Designing a minibinder against a bacterial DUF3303 family protein

This site on a bacterial DUF3303 family protein posed a mixed chemical problem. A binder had to pair with an exposed strand, cover the nonpolar side chains around it, and accommodate the acidic and basic groups at their margins. The structures and binding outcomes described here all came from computation, not measurement.

Target sequence: MLFMTIYTYEPKDREAVIKRRAEKGTMAPPGMKIVGEWSALTGGRVFRLVEVDDPRVMLGASAAWADLGKIESVLVMETEEVMKLFASR

Starting binder, 68 residues: DNLSSMSEAEVFLAIWEIIAKGKKEGKSDIEIVSLLLDFFDENADYPDALTFTFTAERIKEIEKILNQ

Each mutant was compared with its parent, the best design up to that point, beginning with the starting binder. All substitutions were in the binder. Three-letter names such as Met1 refer to the target unless marked as the binder's.

Mutant 1. Lysine 23 to tyrosine was paired with aspartate 48 to asparagine. The lysine, in the first helix, had touched Met1 and formed a salt bridge with Asp53, while the loop aspartate had no lasting contact. Predicted binding stayed put. The tyrosine hydrogen-bonded to Asp53 and the Met1 backbone, perhaps compensating for the lost ion pair.

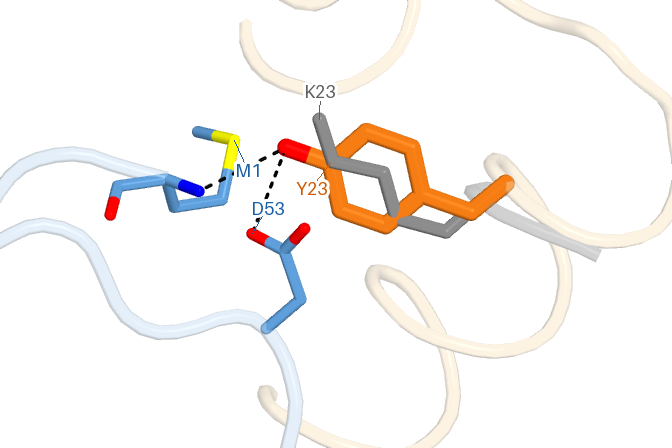
Lysine 23 to tyrosine beside Met1 and Asp53, with the old side chain gray, the new one orange and target residues blue. The close-ups each come from a single predicted structure, whose polar contacts are dashed; the text goes by what most predictions agree on, which may be fewer bonds.

Mutant 2. Glutamate 17 to lysine accompanied aspartate 41 to glutamate. Only the aspartate, in the second helix, had engaged the target, pairing with Arg89. The modelled complex remained about as stable. The longer acid kept that salt bridge, and the lysine found no partner.

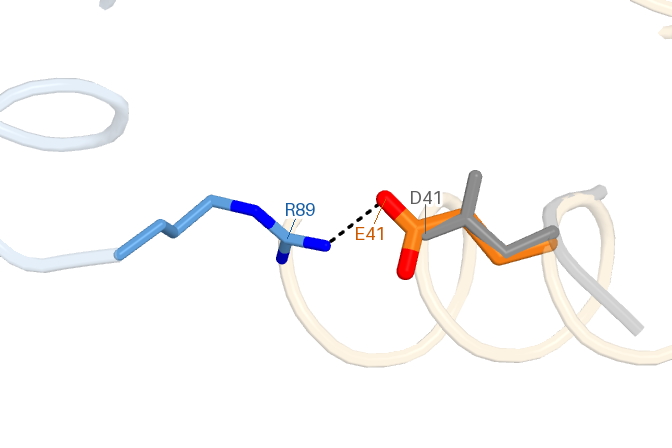
Aspartate 41 to glutamate beside Arg89.

Mutant 3. Leucine 50 to isoleucine and phenylalanine 52 to arginine altered the binder's strand and the loop preceding it. The old residues had packed against Leu75 and Ser73, respectively, and formed backbone hydrogen bonds with them. This binder was predicted to bind about as strongly as the parent. Only the Ser73 backbone bond survived, though isoleucine still touched Leu75.

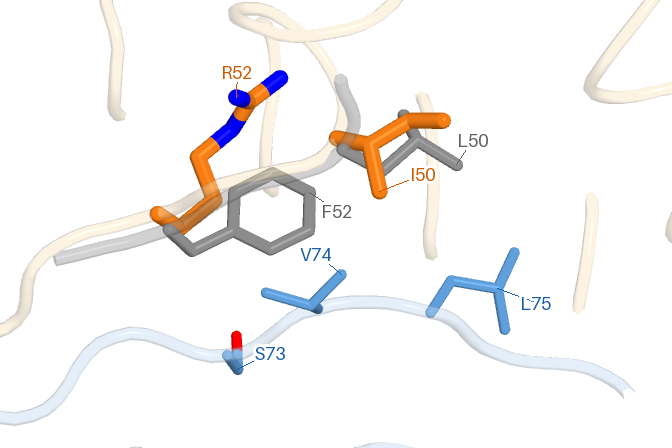
Leucine 50 to isoleucine and phenylalanine 52 to arginine along Ser73, Val74 and Leu75.

Mutant 4. Leucine 50 to methionine came with leucine 66 to asparagine. The first leucine had met Leu75, and the second, in the third helix, Arg56. Together they produced no net change in computed binding. Methionine preserved the Leu75 packing and backbone bond, while asparagine lost Arg56, suggesting that contact was dispensable.

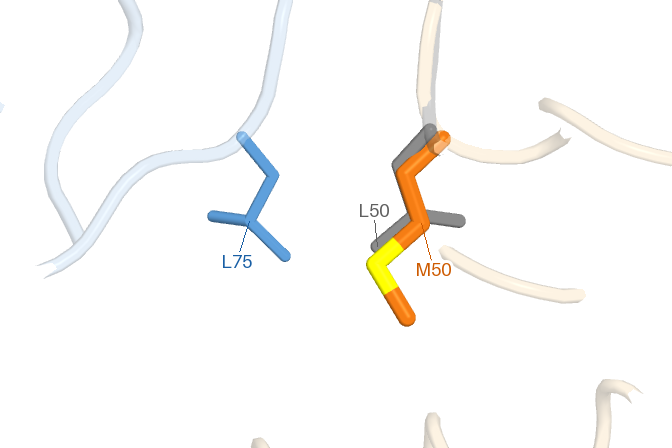
Leucine 50 to methionine beside Leu75.

Mutant 5. Leucine 37 to phenylalanine and aspartate 38 to glutamate changed the second helix. The leucine had rested against Phe86 and Arg89, and the aspartate had paired with Arg89. This form was expected to grip about as tightly. The ring covered Leu85 and Phe86, possibly offsetting the loss of the salt bridge.

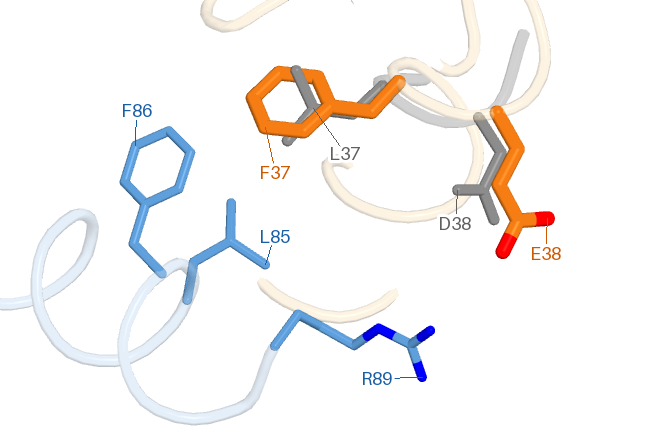
Leucine 37 to phenylalanine and aspartate 38 to glutamate near Leu85, Phe86 and Arg89.

Mutant 6. Leucine 50 to methionine was combined with phenylalanine 52 to tryptophan, at the positions bonded to Leu75 and Ser73. Predicted binding held level. Tryptophan reached Phe3 and kept the Ser73 bond, while methionine lost the Leu75 bond. Position 52 apparently tolerated varied side chains, as might be expected of a backbone-mediated contact.

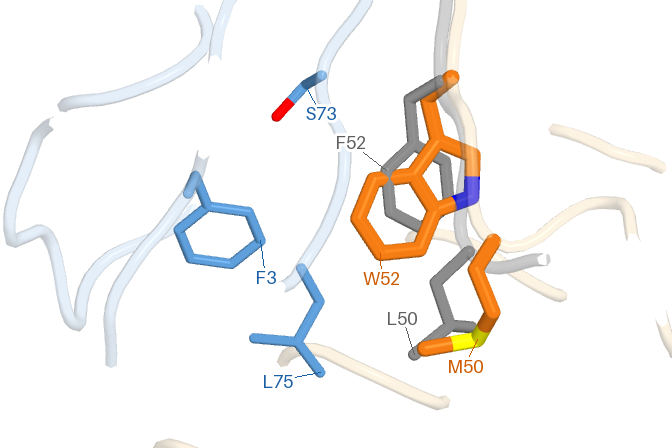
Leucine 50 to methionine and phenylalanine 52 to tryptophan near Phe3, Ser73 and Leu75.

Mutant 7. Isoleucine 32 to phenylalanine and valine 33 to phenylalanine replaced second-helix residues that had touched Met1 and the Met77–Leu85 patch, respectively. Owing to the pair, the modelled complex weakened. No reliable binding arrangement emerged, so crowding by the adjacent rings was only a plausible explanation.

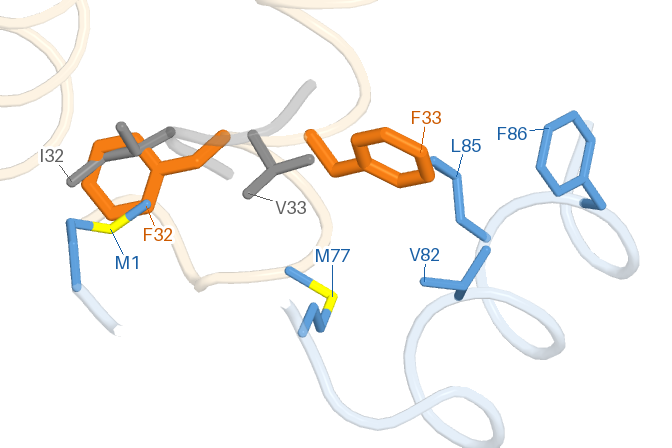
Isoleucine 32 and valine 33, each to phenylalanine, near Met1, Met77, Leu85 and Phe86.

Mutant 8. The substitutions were tryptophan 16 to serine, lysine 23 to tyrosine and valine 33 to alanine. The first-helix tryptophan had spanned Phe3, Val52 through Pro55, and Met58. The lysine had met Met1 and Asp53, and the valine Met77 and Leu85. This binder was predicted to bind far more strongly and became the parent. Serine touched Pro55 and Arg56, alanine kept Met77, and tyrosine bonded to the Met1 backbone. The binder's Phe12 gained Arg56, Met58 and Leu59, suggesting that removing bulk let the helix settle more favorably. The tyrosine had brought no gain in mutant 1, but no substitution was isolated.

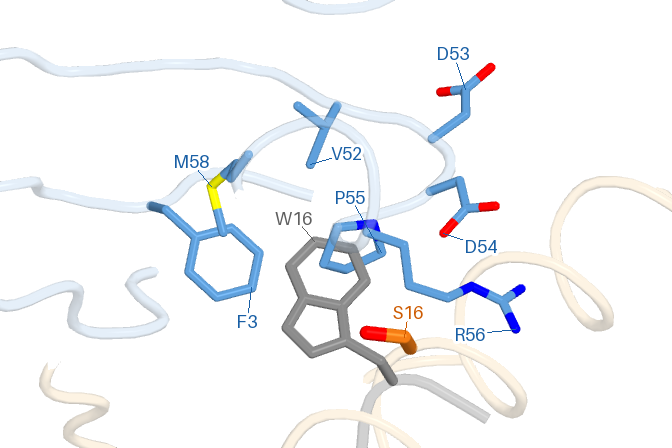
Tryptophan 16 to serine near Phe3, Val52 through Arg56, and Met58.

Mutant 9. Serine 16 to glutamate came with leucine 36 to methionine and threonine 53 to tyrosine. The serine had touched Pro55 and Arg56, the leucine had grazed Met1 and Leu75, and the threonine had met Lys70. These produced a large loss in predicted binding. Methionine packed against Leu75 and tyrosine bonded to Glu72. Glutamate paired with Arg56 but approached the like-charged Asp54, and the binder's Phe12 lost Arg56 and Met58, so repulsion and crowding may have contributed.

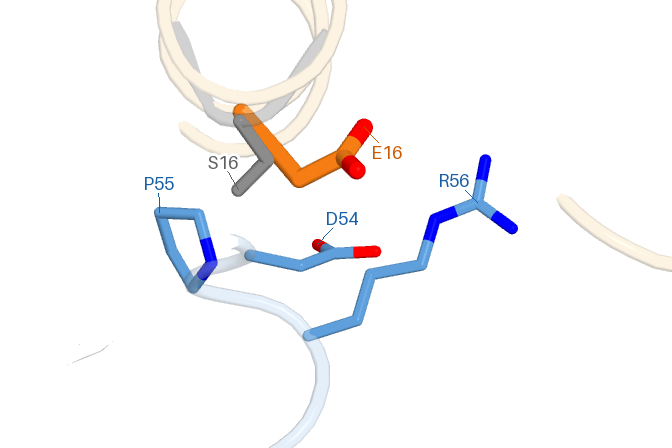
Serine 16 to glutamate beside Asp54, Pro55 and Arg56.

Mutant 10. This combined isoleucine 19 to tyrosine, phenylalanine 54 to tyrosine and isoleucine 59 to arginine. Position 19 had covered Met1 and Pro55, position 54 Leu59, Ser62, Ile71 and Ser73, and position 59 Ser62 and Ala63. This form was expected to grip far less tightly. Its placement on the target was uncertain, but larger polar groups may have fitted these largely nonpolar contacts poorly.

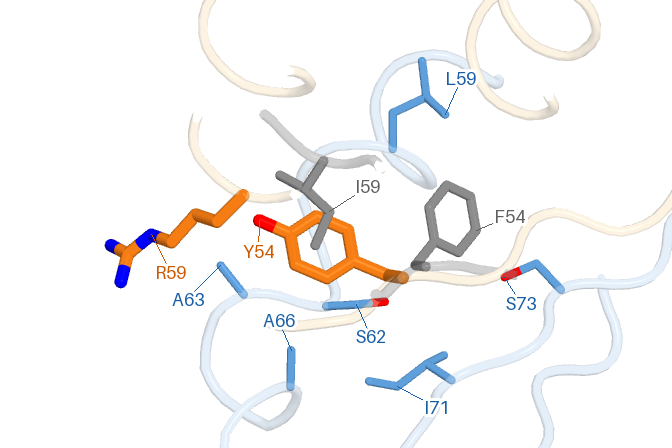
Phenylalanine 54 to tyrosine and isoleucine 59 to arginine near Leu59, Ser62, Ala63 and Ile71.

Mutant 11. Isoleucine 15 to threonine, serine 16 to proline and tyrosine 23 to arginine all lay in the first helix. The old residues had touched, in order, Phe3, the Pro55–Arg56 pair, and Met1 with Asp53. Computed binding fell sharply. Proline kept serine's partners, but the other two only brushed the target, and the binder's Glu17 lost its salt bridge to Arg56. Proline, lacking an amide hydrogen, may have distorted the helix.

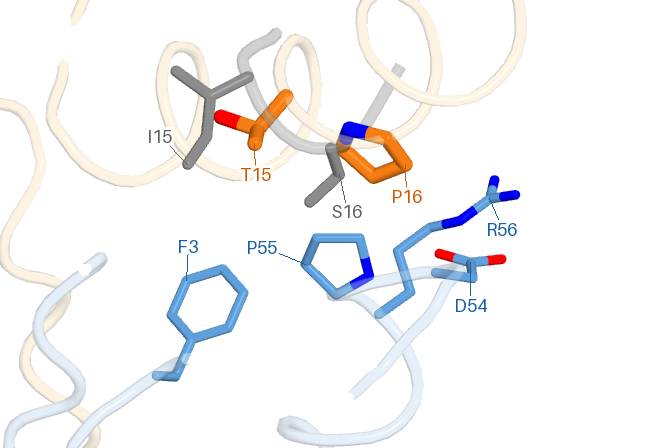
Isoleucine 15 to threonine and serine 16 to proline near Phe3, Pro55 and Arg56.

Mutant 12. Phenylalanine 12 to isoleucine accompanied alanine 20 to tryptophan. The phenylalanine had covered Pro55, Arg56, Met58 and Leu59, and the alanine had touched Asp54. With both substitutions, the modelled complex weakened. Tryptophan lay against Asp53 and Asp54, while isoleucine made no lasting contact, probably lacking the ring's reach.

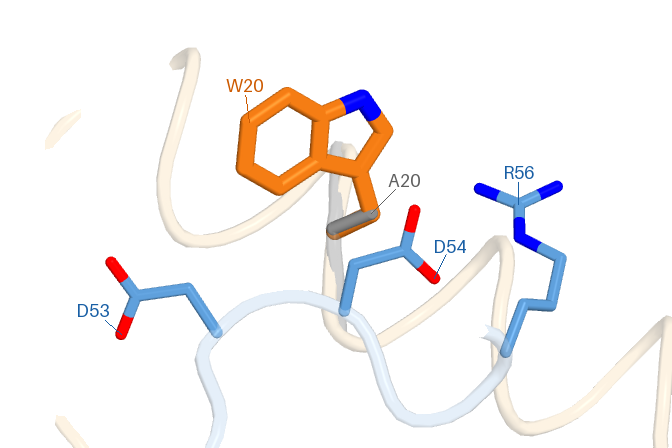
Alanine 20 to tryptophan near Asp53, Asp54 and Arg56.

Mutant 13. Phenylalanine 12 to histidine came with isoleucine 30 to valine and aspartate 41 to lysine. The ring had covered the Pro55–Leu59 patch, the isoleucine had skimmed Met77, Glu81 and Leu85, and the aspartate had paired with Arg89. This binder was predicted to bind more weakly. Valine changed little, but histidine and lysine both lost contact. Either a more polar ring or a positive charge near Arg89 could have been responsible.

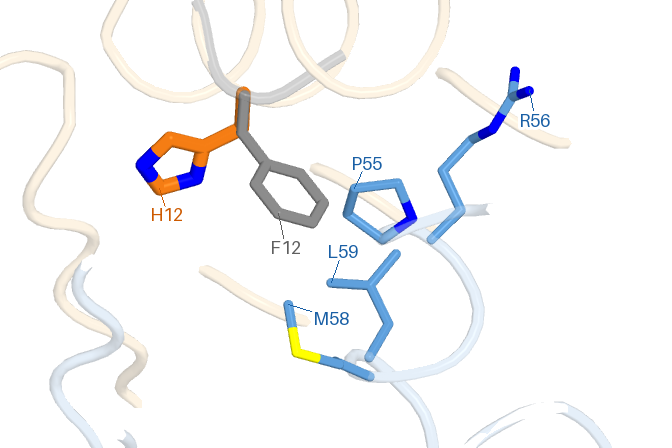
Phenylalanine 12 to histidine near Pro55, Arg56, Met58 and Leu59.

Mutant 14. Phenylalanine 40 to valine was paired with alanine 56 to proline. The phenylalanine had no stable target contact, and the alanine, early in the third helix, had grazed Ala66. They produced a large gain in predicted binding, and this mutant became the parent. Proline packed against Ala66 and may have stiffened the helix start, where it is often tolerated. Valine remained off the interface. The contacts alone did not explain so large a gain.

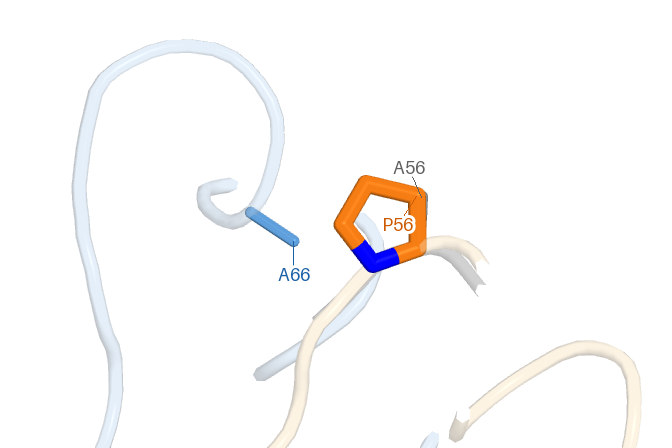
Alanine 56 to proline beside Ala66.

Mutant 15. This combined leucine 37 to phenylalanine, aspartate 38 to serine and leucine 66 to isoleucine. Position 37 had covered Leu85, Phe86 and Arg89, the aspartate had paired with Arg89, and position 66 had brushed Arg56 and Leu59. This form was expected to grip less tightly. Positions 37 and 38 both lost Arg89, as did the binder's Ser34. That may have mattered, although mutant 5 had tolerated similar losses in an earlier parent.

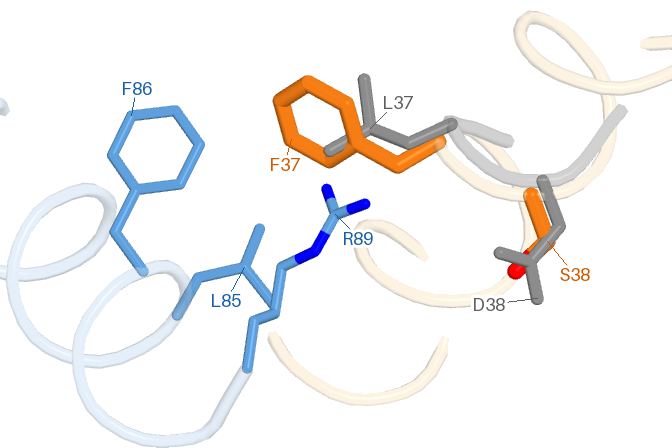
Leucine 37 to phenylalanine and aspartate 38 to serine near Leu85, Phe86 and Arg89.

Mutant 16. Alanine 33 to serine accompanied leucine 36 to phenylalanine. The alanine had touched Met77, and the leucine had skimmed Met1 and Leu75. Predicted binding went down. Serine met Leu85 instead, and the ring packed against Leu75, possibly displacing the binder's Leu50, which lost both its packing and its backbone bond there.

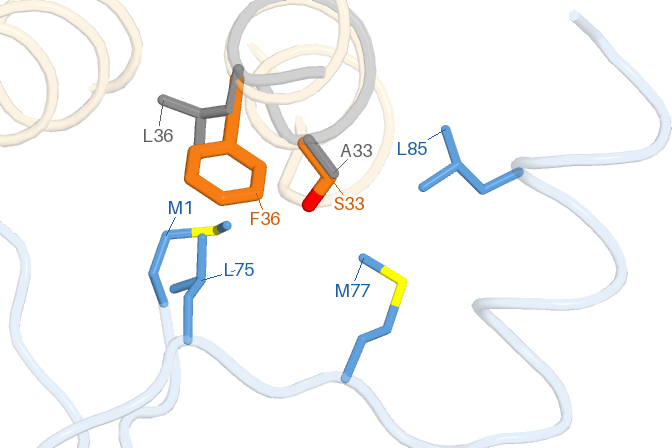
Alanine 33 to serine and leucine 36 to phenylalanine near Met1, Leu75, Met77 and Leu85.

Mutant 17. The substitutions were leucine 36 to arginine, leucine 50 to asparagine and phenylalanine 54 to tyrosine. Position 36 had grazed Met1 and Leu75, position 50 had bonded to Leu75, and the ring had lain among Met58, Leu59, Ser62, Ile71 and Ser73. Owing to these changes, the modelled complex weakened. Tyrosine added a hydrogen bond to Ser73, and both other residues touched Leu75, with asparagine bonding to its backbone. Burying polar groups probably cost more than the new bonds repaid.

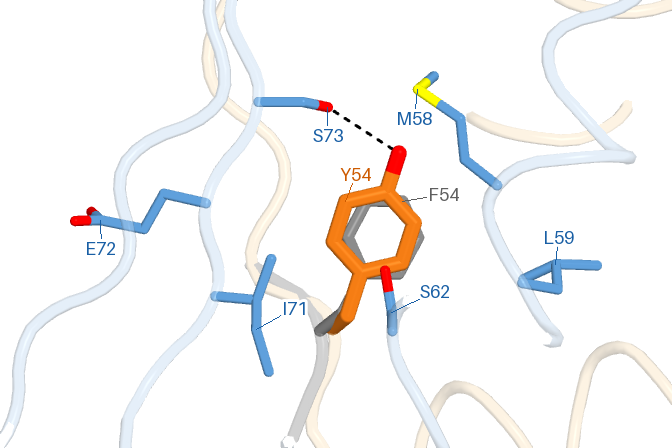
Phenylalanine 54 to tyrosine among Met58, Leu59, Ser62, Ile71, Glu72 and Ser73.

Mutant 18. Tyrosine 23 to phenylalanine came with aspartate 38 to serine and phenylalanine 52 to proline. The tyrosine had bonded to the Met1 backbone, the aspartate had paired with Arg89, and the phenylalanine had touched Phe3 and bonded to Ser73. This binder was predicted to bind far more weakly. All those contacts vanished except the Ser73 bond, and the binder's Ser34 also released Arg89. Proline may additionally have strained the strand.

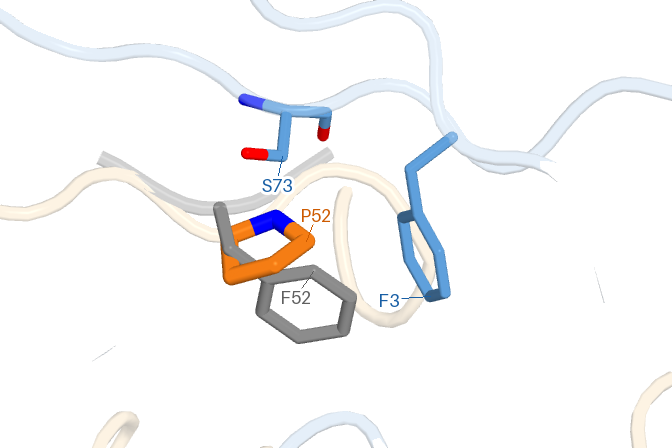
Phenylalanine 52 to proline beside Phe3 and Ser73.

The best design was mutant 14, with a confidently modelled interface and far stronger predicted binding than the start. It carried tryptophan 16 to serine, lysine 23 to tyrosine, valine 33 to alanine, phenylalanine 40 to valine and alanine 56 to proline.

Final binder: DNLSSMSEAEVFLAISEIIAKGYKEGKSDIEIASLLLDFVDENADYPDALTFTFTPERIKEIEKILNQ

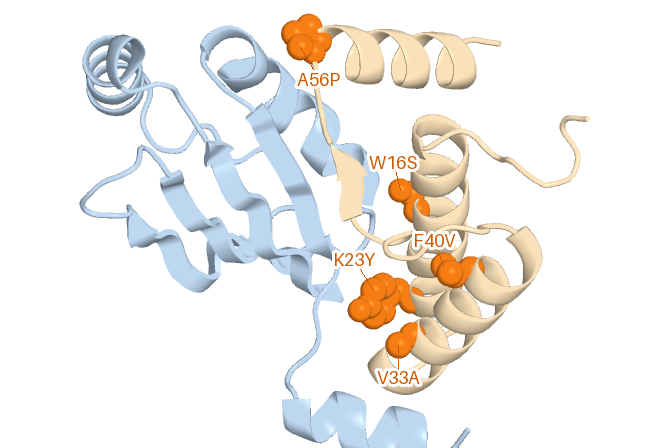
The final complex, with the target pale blue, the binder pale orange and side chains that differ from the start as orange spheres.

Because substitutions came in groups, preferences at single positions remained inferences. The predictions favored a binder with phenylalanine 12 over the Pro55–Leu59 patch, small residues at 16 and 33, and tyrosine 23 bonding to the Met1 backbone. Binder positions 50, 52 and 54 paired with the backbone of Leu75, Ser73 and Ile71, best with a nonpolar side chain at 50 and phenylalanine at 54. Isoleucines 19 and 59 and leucine 37 supplied further nonpolar cover, and proline 56, introduced with valine 40, met Ala66. At the margins, the binder's Glu17 paired with Arg56, while its Ser34, Asp38 and Asp41 held Arg89.

The predictions disfavored designs with an acid or proline at binder position 16, a replacement for phenylalanine 12, added rings at 32 and 33 or at 36, polar groups in the nonpolar contacts, or proline in the strand. Overall, they favored a close fit over greater bulk or extra hydrogen bonds.